The target was a DUF2237 domain-containing protein.

Target sequence: MSDDHDDRNVRGEPLSPCCSEPPTGYLRDGCCRHVEEDLGRHEVCAVVTQEFLEYSREQGNDLVTPRPELEFPGLHPGDRWCLCIGRWLEAKEEGVAPPVDLSATNEAVLETVEMETLEAYAAED

Starting nanobody (VHH), numbered sequentially along the chain: QLQLVESGGGLVQAGGSMRLSCAASRNIDNYAMGWHRQAPGKQRELVAKIFYELTDYADSVKGRFTISRDNTKNTVYLQMNSLKVEDTAVYYCAAADPLPGLFYWGQGTQVTVSS

Co-folded model of the target and the binder:
Amino acid sequence: MSDDHDDRNVRGEPLSPCCSEPPTGYLRDGCCRHVEEDLGRHEVCAVVTQEFLEYSREQGNDLVTPRPELEFPGLHPGDRWCLCIGRWLEAKEEGVAPPVDLSATNEAVLETVEMETLEAYAAED
Amino acid sequence: QLQLVESGGGLVQAGGSMRLSCAASRNIDNYAMGWHRQAPGKQRELVAKIFYELTDYADSVKGRFTISRDNTKNTVYLQMNSLKVEDTAVYYCAAADPLPGLFYWGQGTQVTVSS
């Protein structure tokens, strides 16, 4: 029980929700929390794009097809979702990283990604 | 359906080293991978995790254990140095599904550290 659920975003403010319906995040509480047990570190709140969703599917990570038994309706362009840091970085390397909601992106991401880089991908209000 | 098979476990003296391997049945480039362990009567605990170039470790193993992967062989490794009796456990390889809370698990390999 090392995660106290008082996460902060990359601006040092209290972490804002990313998406509550359907609930995203490792804990499925709508927030991109840092959780020690989360192998993927679902800490980047992304506004997924058509290009990212197509790329991700080609890489074997199908985020489009619904999985009703897991309460996952599939994502569409414009949806917000807590992405694994590594998947966001992979997409950036290939030129297809989606915009990032900085208010909902966990400060722990800064251990790996420069703030300047995140700001360059900041989603519009 | 991703299958994971651990190997490399066994008996080792305290202070010794051991390397565990986890072979995956298919490409793991896009999976977050990890090692967990479960000592008798204890809960399973995360030991190390890796996704792309990102690694993290439990405090109890930092500086002694190293996780790595070879994507050309679909294999994840755990190098364990300076082993202690309290490292005795069954070690499990895990791969995270893109959806939170879902994991693929191996069957585990026993590591026994004798004093």
């Amino acid at each position: 029980m090392s995660d106290d659920h008082d996460d902060r975003n990359v601006r040092g403010e209290p972490l804002s929700p990313c998406c509550s319906e359907p609930p995203t995040g490792y804990l499925r509480d709508g927030c991109c929390r840092h959780v020690e047990e989360d192998l993927g570190r679902h800490e980047v709140c992304a506004v997924v794009t058509q290009e990212f969703l197509e790329y991700s599917r080609e890489q074997g990570n199908d985020l489009v097809t619904p999985r009703p038994e897991l309460e996952f309706p599939g994502l569409h362009p414009g949806d917000r979702w807590c992405l694994c840091i590594g998947r966001w970085l992979e997409a950036k390397e290939e030129g297809v990283a989606p915009p990032v909601d900085l208010s909902a992106t966990n400060e722990a991401v800064l251990e790996t990604v420069e703030m300047e880089t995140l700001e360059a991908y900041a989603a519009e209000d | 359906q991703l299958q994971l098979v651990e190997s490399g476990g066994g008996l080792v003296q305290a202070g010794g080293s051991m390397r565990l391997s986890c072979a995956a049945s298919r490409n793991i480039d896009n999976y977050a991978m990890g090692w967990h362990r479960q000592a008798p009567g204890k809960q399973r605990e995360l030991v190390a995790k890796i996704f792309y170039e990102l690694t993290d470790y439990a405090d109890s193993v930092k500086g002694r254990f190293t996780i790595s992967r070879d994507n050309t062989k679909n294999t994840v490794y755990l190098q364990m140095n300076s082993l202690k009796v309290e490292d005795t456990a069954v070690y499990y390889c895990a791969a995270a599904d893109p959806l939170p809370g879902l994991f693929y698990w191996g069957q585990g390999t026993q590591v026994t550290v004798s004093s």

All structures and effects reported here came from computational prediction, and none was measured.

## Tyr52→Phe

The binder replacement Tyr52→Phe, in CDR2, was predicted to give far tighter binding than the starting design. Tyrosine had rested against target Gly86 and Glu90 and hydrogen-bonded to the latter. Phenylalanine gave up that bond but kept both neighbours and added target Arg87, which suggested that a ring without the hydroxyl sat better against this helix. The mutant became the current lead.

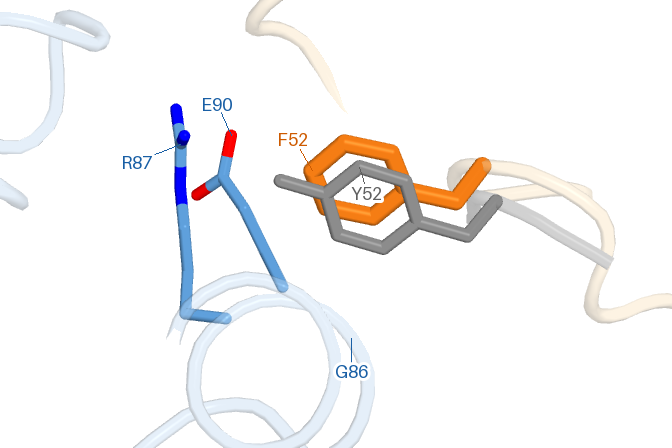
Tyr52→Phe, with the old side chain in gray, the new one in orange, and target Gly86, Arg87 and Glu90 in blue. In every panel, a dashed line is a polar contact in that particular model; only those that persist from model to model count as bonds in the text.

## Asp29→Arg and Leu54→Val

Together, Asp29→Arg in CDR1 and Leu54→Val in CDR2 ranked better than the current lead. Whereas Asp29 had lacked a stable partner, arginine hydrogen-bonded to target Gln59 and formed a salt bridge with target Glu90, despite the nearby positive charge of target Arg87. The shorter valine stayed on target Ile85 and exchanged target Leu89 and Thr112 for Arg41. Both replacements were carried forward, their separate contributions unresolved.

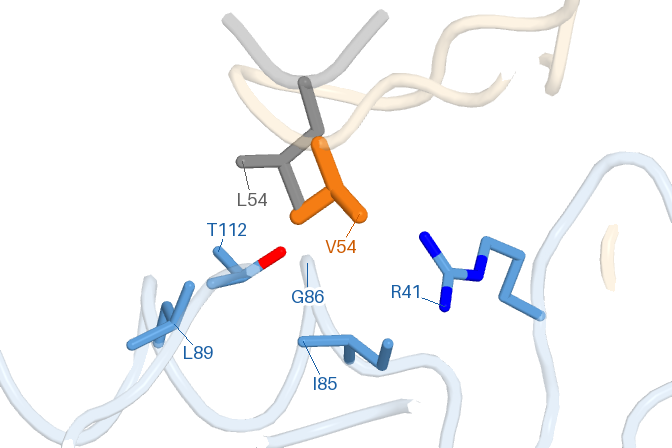
Leu54→Val among target Arg41, Ile85, Leu89 and Thr112.

## Pro98→Asp

With Pro98→Asp in CDR3, the nanobody was expected to be a much weaker binder. Aspartate preserved the backbone hydrogen bond to target His42, and added a hydrogen bond to target Asn61 and a salt bridge with target Arg87. These gains may not have repaid the cost of stripping water from a carboxylate and losing proline's restraint on the loop.

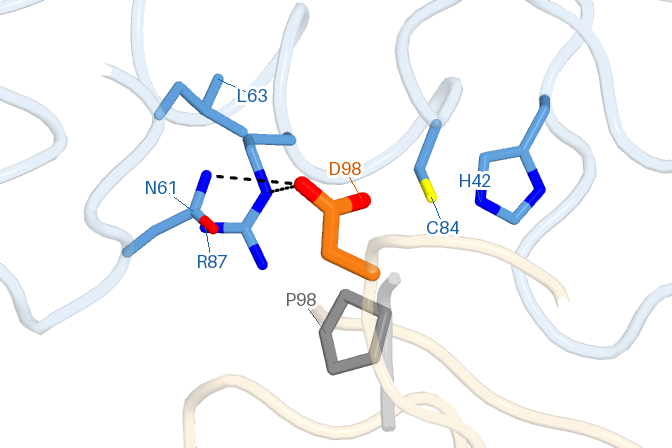
Pro98→Asp beside target His42, Asn61 and Arg87.

## Phe51→Trp

The CDR2 mutant Phe51→Trp ranked far worse than the current lead. Phenylalanine had fitted against target Gly40, Cys84 and Arg87, whereas tryptophan only grazed target Leu89. The nanobody shifted, and its Arg29 lost the bonds to target Glu90 and the backbone of target Gln59. The indole was probably too large for the site.

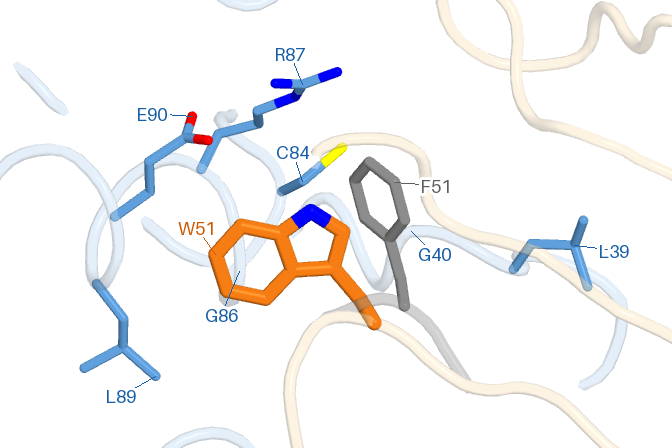
Phe51→Trp with target Gly40, Cys84, Arg87 and Leu89.

## Arg29→Asp and Pro98→Asp

Combining Arg29→Asp with Pro98→Asp gave a mutant predicted to bind much more weakly. Binder position 29 lost its links to target Gln59 and Glu90, while Asp98 again paired with target Arg87. Since Pro98→Asp had been very costly alone, it could have accounted for the decline.

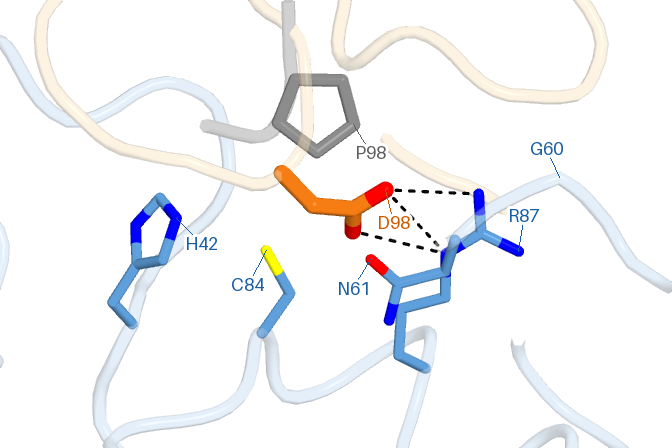
Pro98→Asp in the double mutant, near target His42, Asn61 and Arg87.

## Phe52→Tyr

The reversion Phe52→Tyr ranked far worse. The hydrogen bond to target Glu90 returned, and the ring's contact with target Arg87 disappeared. This mirrored the first mutant and supported the inference that close packing on the helix mattered more here than an added polar bond.

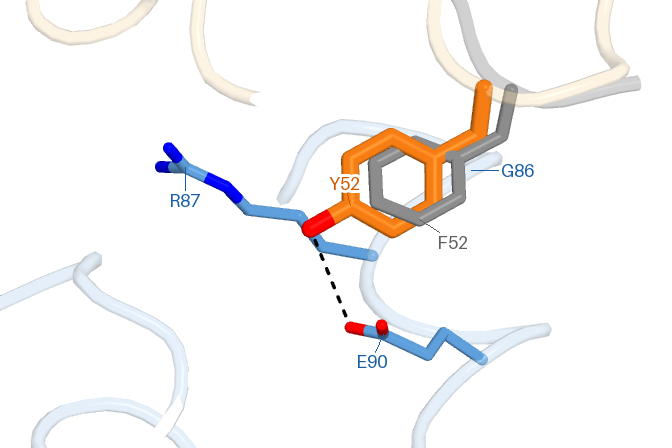
Phe52→Tyr against target Gly86, Arg87 and Glu90.

## Ala32→Tyr and Lys49→His

A much weaker binder was expected from Ala32→Tyr in CDR1 together with Lys49→His in CDR2. Both original residues had touched target Leu39, and the lysine had also hydrogen-bonded to the backbone of target Val35, Glu36 and Asp38. The mutant could not be placed reliably on the target. Tyrosine may have crowded this loop, and histidine may have lacked the reach to grip it, but the effects were not separable.

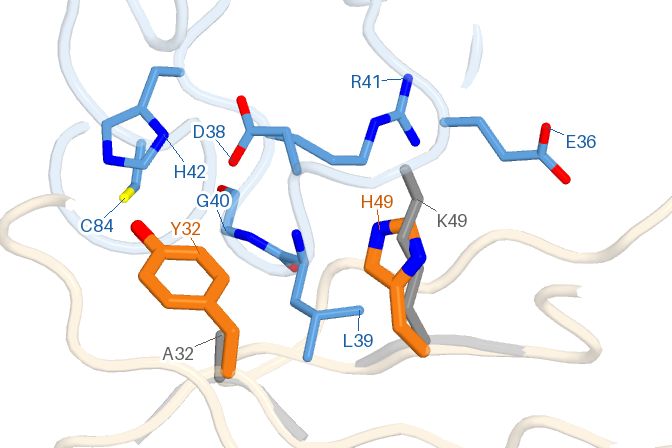
Ala32→Tyr and Lys49→His laid onto the earlier design's pose, near target Glu36, Asp38, Leu39 and Arg41.

## Ala96→Tyr

Ala96→Tyr, in CDR3, left the ranking essentially unchanged. The ring maintained alanine's contact with target Leu39 and reached target Tyr26, but binder Pro100 lost Tyr26 and binder Pro98 lost its bond to target His42. Gains and losses appeared to cancel, and alanine was retained.

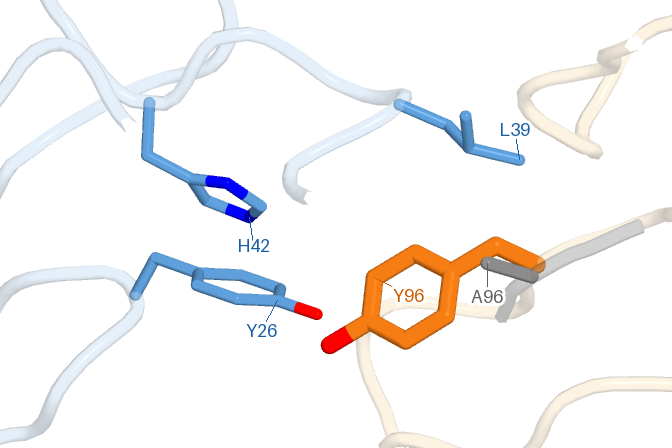
Ala96→Tyr with target Tyr26, Leu39 and His42.

## Arg29→Asp and Phe52→Tyr

The mutant carrying Arg29→Asp and Phe52→Tyr was predicted to bind more weakly. Asp29 had no lasting partner, and Tyr52 left target Arg87, touching target Leu89 and hydrogen-bonding to target Glu93. Tyrosine was the likely liability, although the contacts did not explain why the pair cost less than Phe52→Tyr alone.

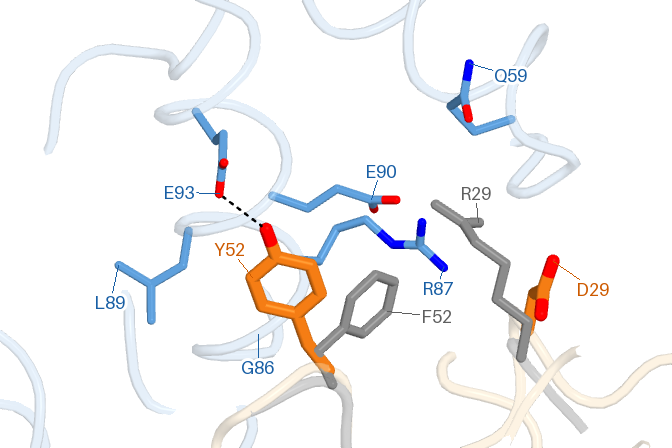
Arg29→Asp and Phe52→Tyr with target Gln59, Arg87, Glu90 and Glu93.

## Ala96→Ser

Predicted binding was about the same after Ala96→Ser. Serine lay against target Leu39 as alanine had, and its hydroxyl gained no bond to the target. The position seemed tolerant, and the current lead stood.

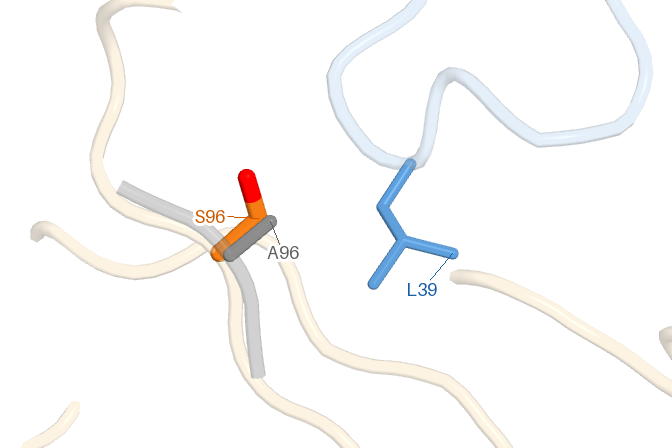
Ala96→Ser next to target Leu39.

## Ala94→Met and Leu99→Trp

The CDR3 pair Ala94→Met and Leu99→Trp ranked worse. Methionine pressed on target Leu39, which alanine had scarcely reached, and tryptophan added target Arg67 to leucine's contacts with target Leu70 and Phe72. However, binder Phe103 lost Leu39, and binder Pro98 lost its bond to target His42. Extra bulk at either position may have displaced useful neighbours.

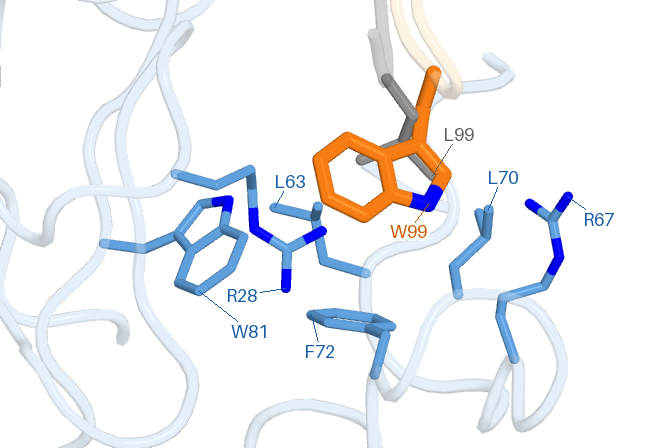
Leu99→Trp among target Arg67, Leu70 and Phe72.

## Pro100→Ile

Pro100→Ile, in CDR3, was expected to make a stronger binder. Proline had lain against target Tyr26 and His42, while isoleucine engaged target Arg67 and Leu70. Nearby, binder Leu99 moved from target Leu70 to Asn61, and binder Pro98 gained target Cys84. A branched hydrophobic side chain on a freer backbone plausibly let the loop settle more favorably. This mutant became the current lead.

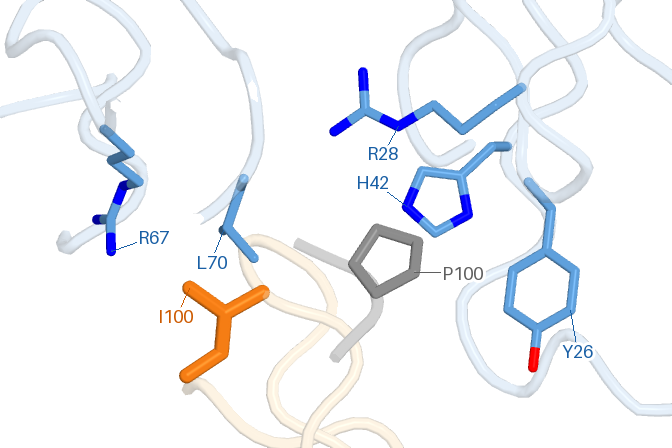
Pro100→Ile with target Tyr26, His42, Arg67 and Leu70.

## Arg29→Asp

Made alone, Arg29→Asp ranked about level with the current lead. The hydrogen bond to target Gln59 and the salt bridge with target Glu90 were lost, perhaps offset by relief of the repulsion from target Arg87. This hinted that Val54 had supplied the earlier joint gain, although CDR3 had since changed. Arginine was kept.

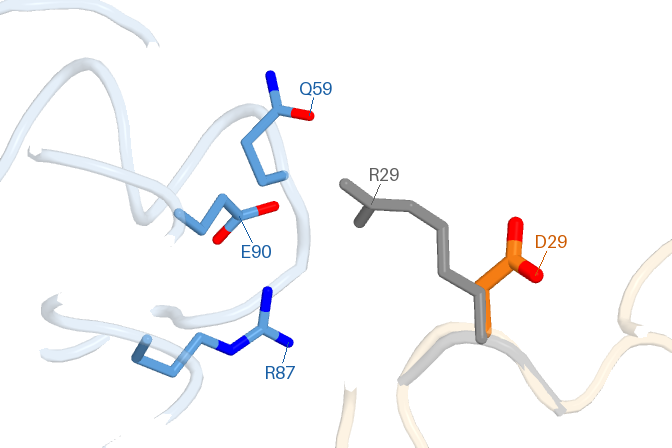
Arg29→Asp near target Gln59, Arg87 and Glu90.

## Ala32→Leu

The Ala32→Leu mutant was predicted to bind far more weakly. Alanine's methyl group had sat directly against target Leu39, and with leucine no dependable arrangement of the complex emerged. Taken with the earlier mutant containing Tyr32, this suggested that there was room for only a small side chain.

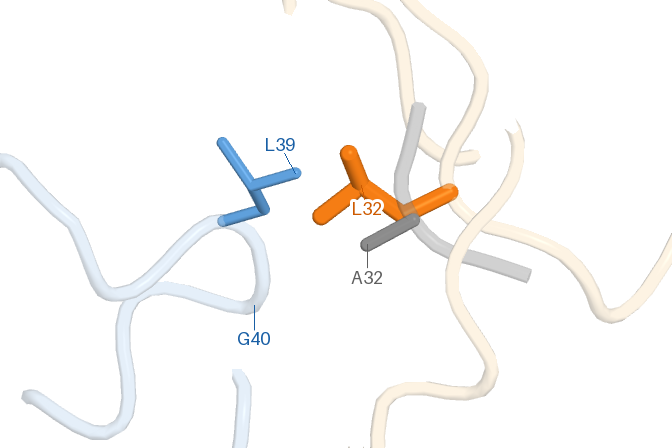
Ala32→Leu beside target Leu39 and Gly40.

## Phe103→His

Phe103→His, in CDR3, made no appreciable difference to the ranking and was not adopted. Phenylalanine had leaned on target Leu39, whereas histidine merely brushed target Tyr26, Glu37 and Leu39. This hydrophobic contact apparently contributed little.

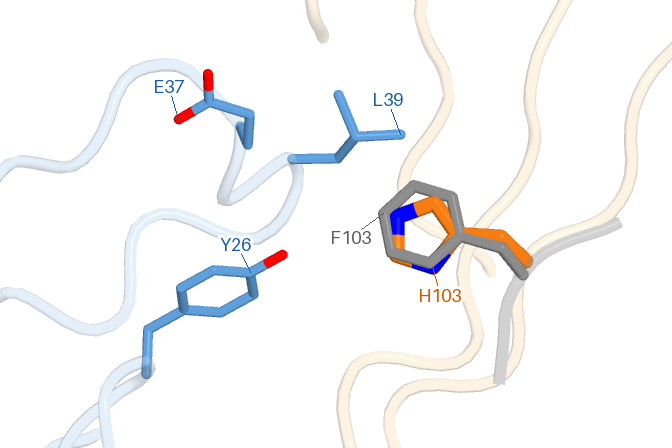
Phe103→His with target Tyr26, Glu37 and Leu39.

## Gly34→Asn and Asp56→Glu

Gly34→Asn in CDR1 and Asp56→Glu in CDR2 together ranked far worse. Glu56 kept the hydrogen bond to target His34 and formed a salt bridge with target Arg41, while Asn34, like glycine, hardly met target Leu39. Elsewhere, binder Lys49 and Arg29 lost their bonds to the backbone of target Val35 and Gln59, respectively. The local contacts did not explain the decline, though either larger residue might have disturbed its surroundings.

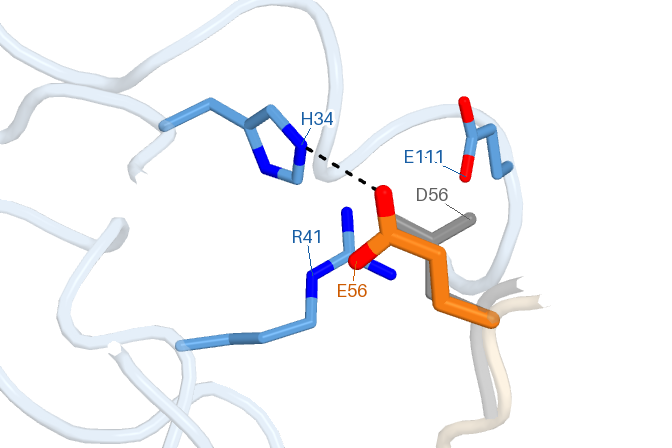
Asp56→Glu near target His34, Arg41 and Glu111.

## Phe51→Glu and Val54→Asp

Far weaker binding was predicted for Phe51→Glu combined with Val54→Asp. Phenylalanine had covered target Cys84 and Arg87, and valine target Arg41 and Ile85, but the mutant's position on the target was uncertain. Despite the neighbouring arginines, this surface seemed to favor nonpolar packing over carboxylates, though neither replacement could be blamed individually.

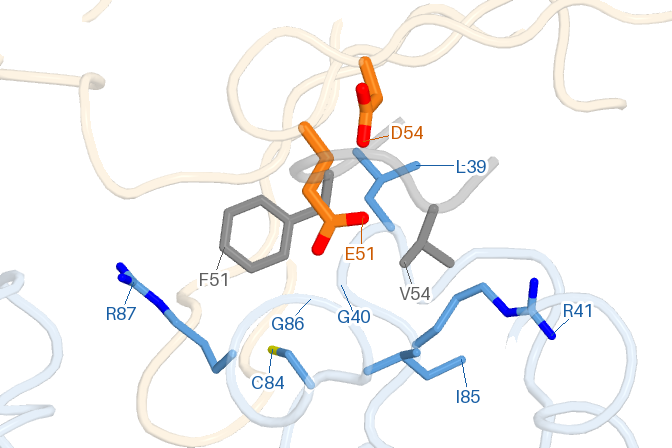
Phe51→Glu and Val54→Asp with target Arg41, Cys84, Ile85 and Arg87.

## Asp56→Ser

The Asp56→Ser mutant was expected to bind about as well as the current lead. Serine hydrogen-bonded to target Arg41 instead of His34 and removed a negative charge near target Glu111, while binder Thr55 lost its backbone bond to Arg41. The exchange appeared even, and aspartate remained.

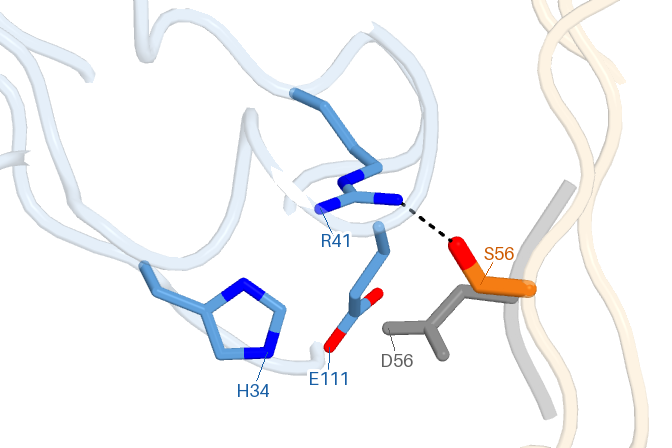
Asp56→Ser beside target His34, Arg41 and Glu111.

## Asn30→Ser

The ranking held steady with Asn30→Ser in CDR1. Serine preserved the hydrogen bond to target Arg87 but not the one to the backbone of target Gln59, which therefore seemed dispensable. The replacement was not carried forward.

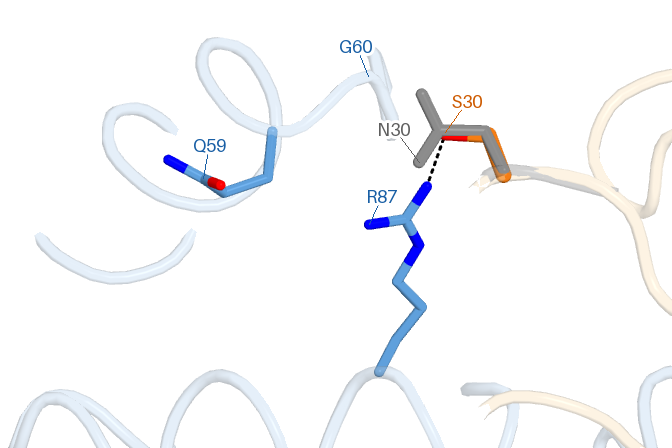
Asn30→Ser with target Gln59, Gly60 and Arg87.

## The resulting design and the target's preferences

The best design overall carried Asp29→Arg, Tyr52→Phe, Leu54→Val and Pro100→Ile. It ranked far better than the starting nanobody, and its interface was predicted with confidence.

Final sequence: QLQLVESGGGLVQAGGSMRLSCAASRNIRNYAMGWHRQAPGKQRELVAKIFFEVTDYADSVKGRFTISRDNTKNTVYLQMNSLKVEDTAVYYCAAADPLIGLFYWGQGTQVTVSS

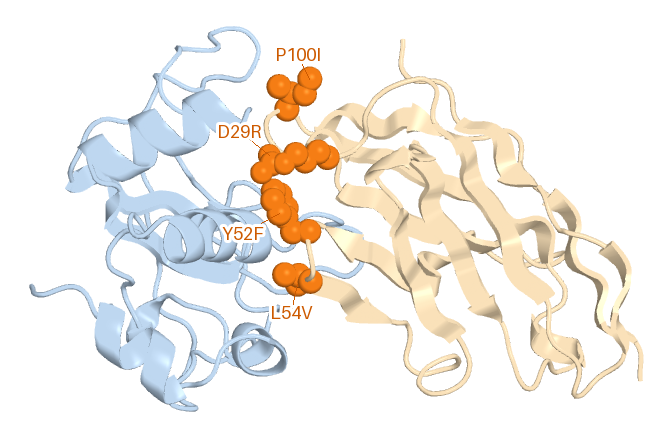
The final complex, with the target in pale blue, the binder in pale orange and the side chains that differ from the start as orange spheres.

The predictions favored a binder with closely fitted nonpolar side chains in CDR2, facing the target segment from Cys84 to Glu90. The evidence was clearest for phenylalanine at binder positions 51 and 52, and less direct for valine at 54. At the target loop around Leu39, they favored a small residue at binder position 32. Binder Lys49 bonded to that loop's backbone and seemed worth preserving, although it was never replaced alone. In CDR3, proline was preferred at 98, and isoleucine at 100 against target Arg67 and Leu70.

Binder positions 29, 30, 56, 96 and 103 tolerated the single replacements tried. The predictions disfavored extra bulk at 32 or 51, a ring hydroxyl at 52 and aspartate at 98, as well as the pairs Glu51 with Asp54, Asn34 with Glu56, and Met94 with Trp99. Overall, they favored preserving a snug nonpolar fit over adding hydrogen bonds or salt bridges at its expense.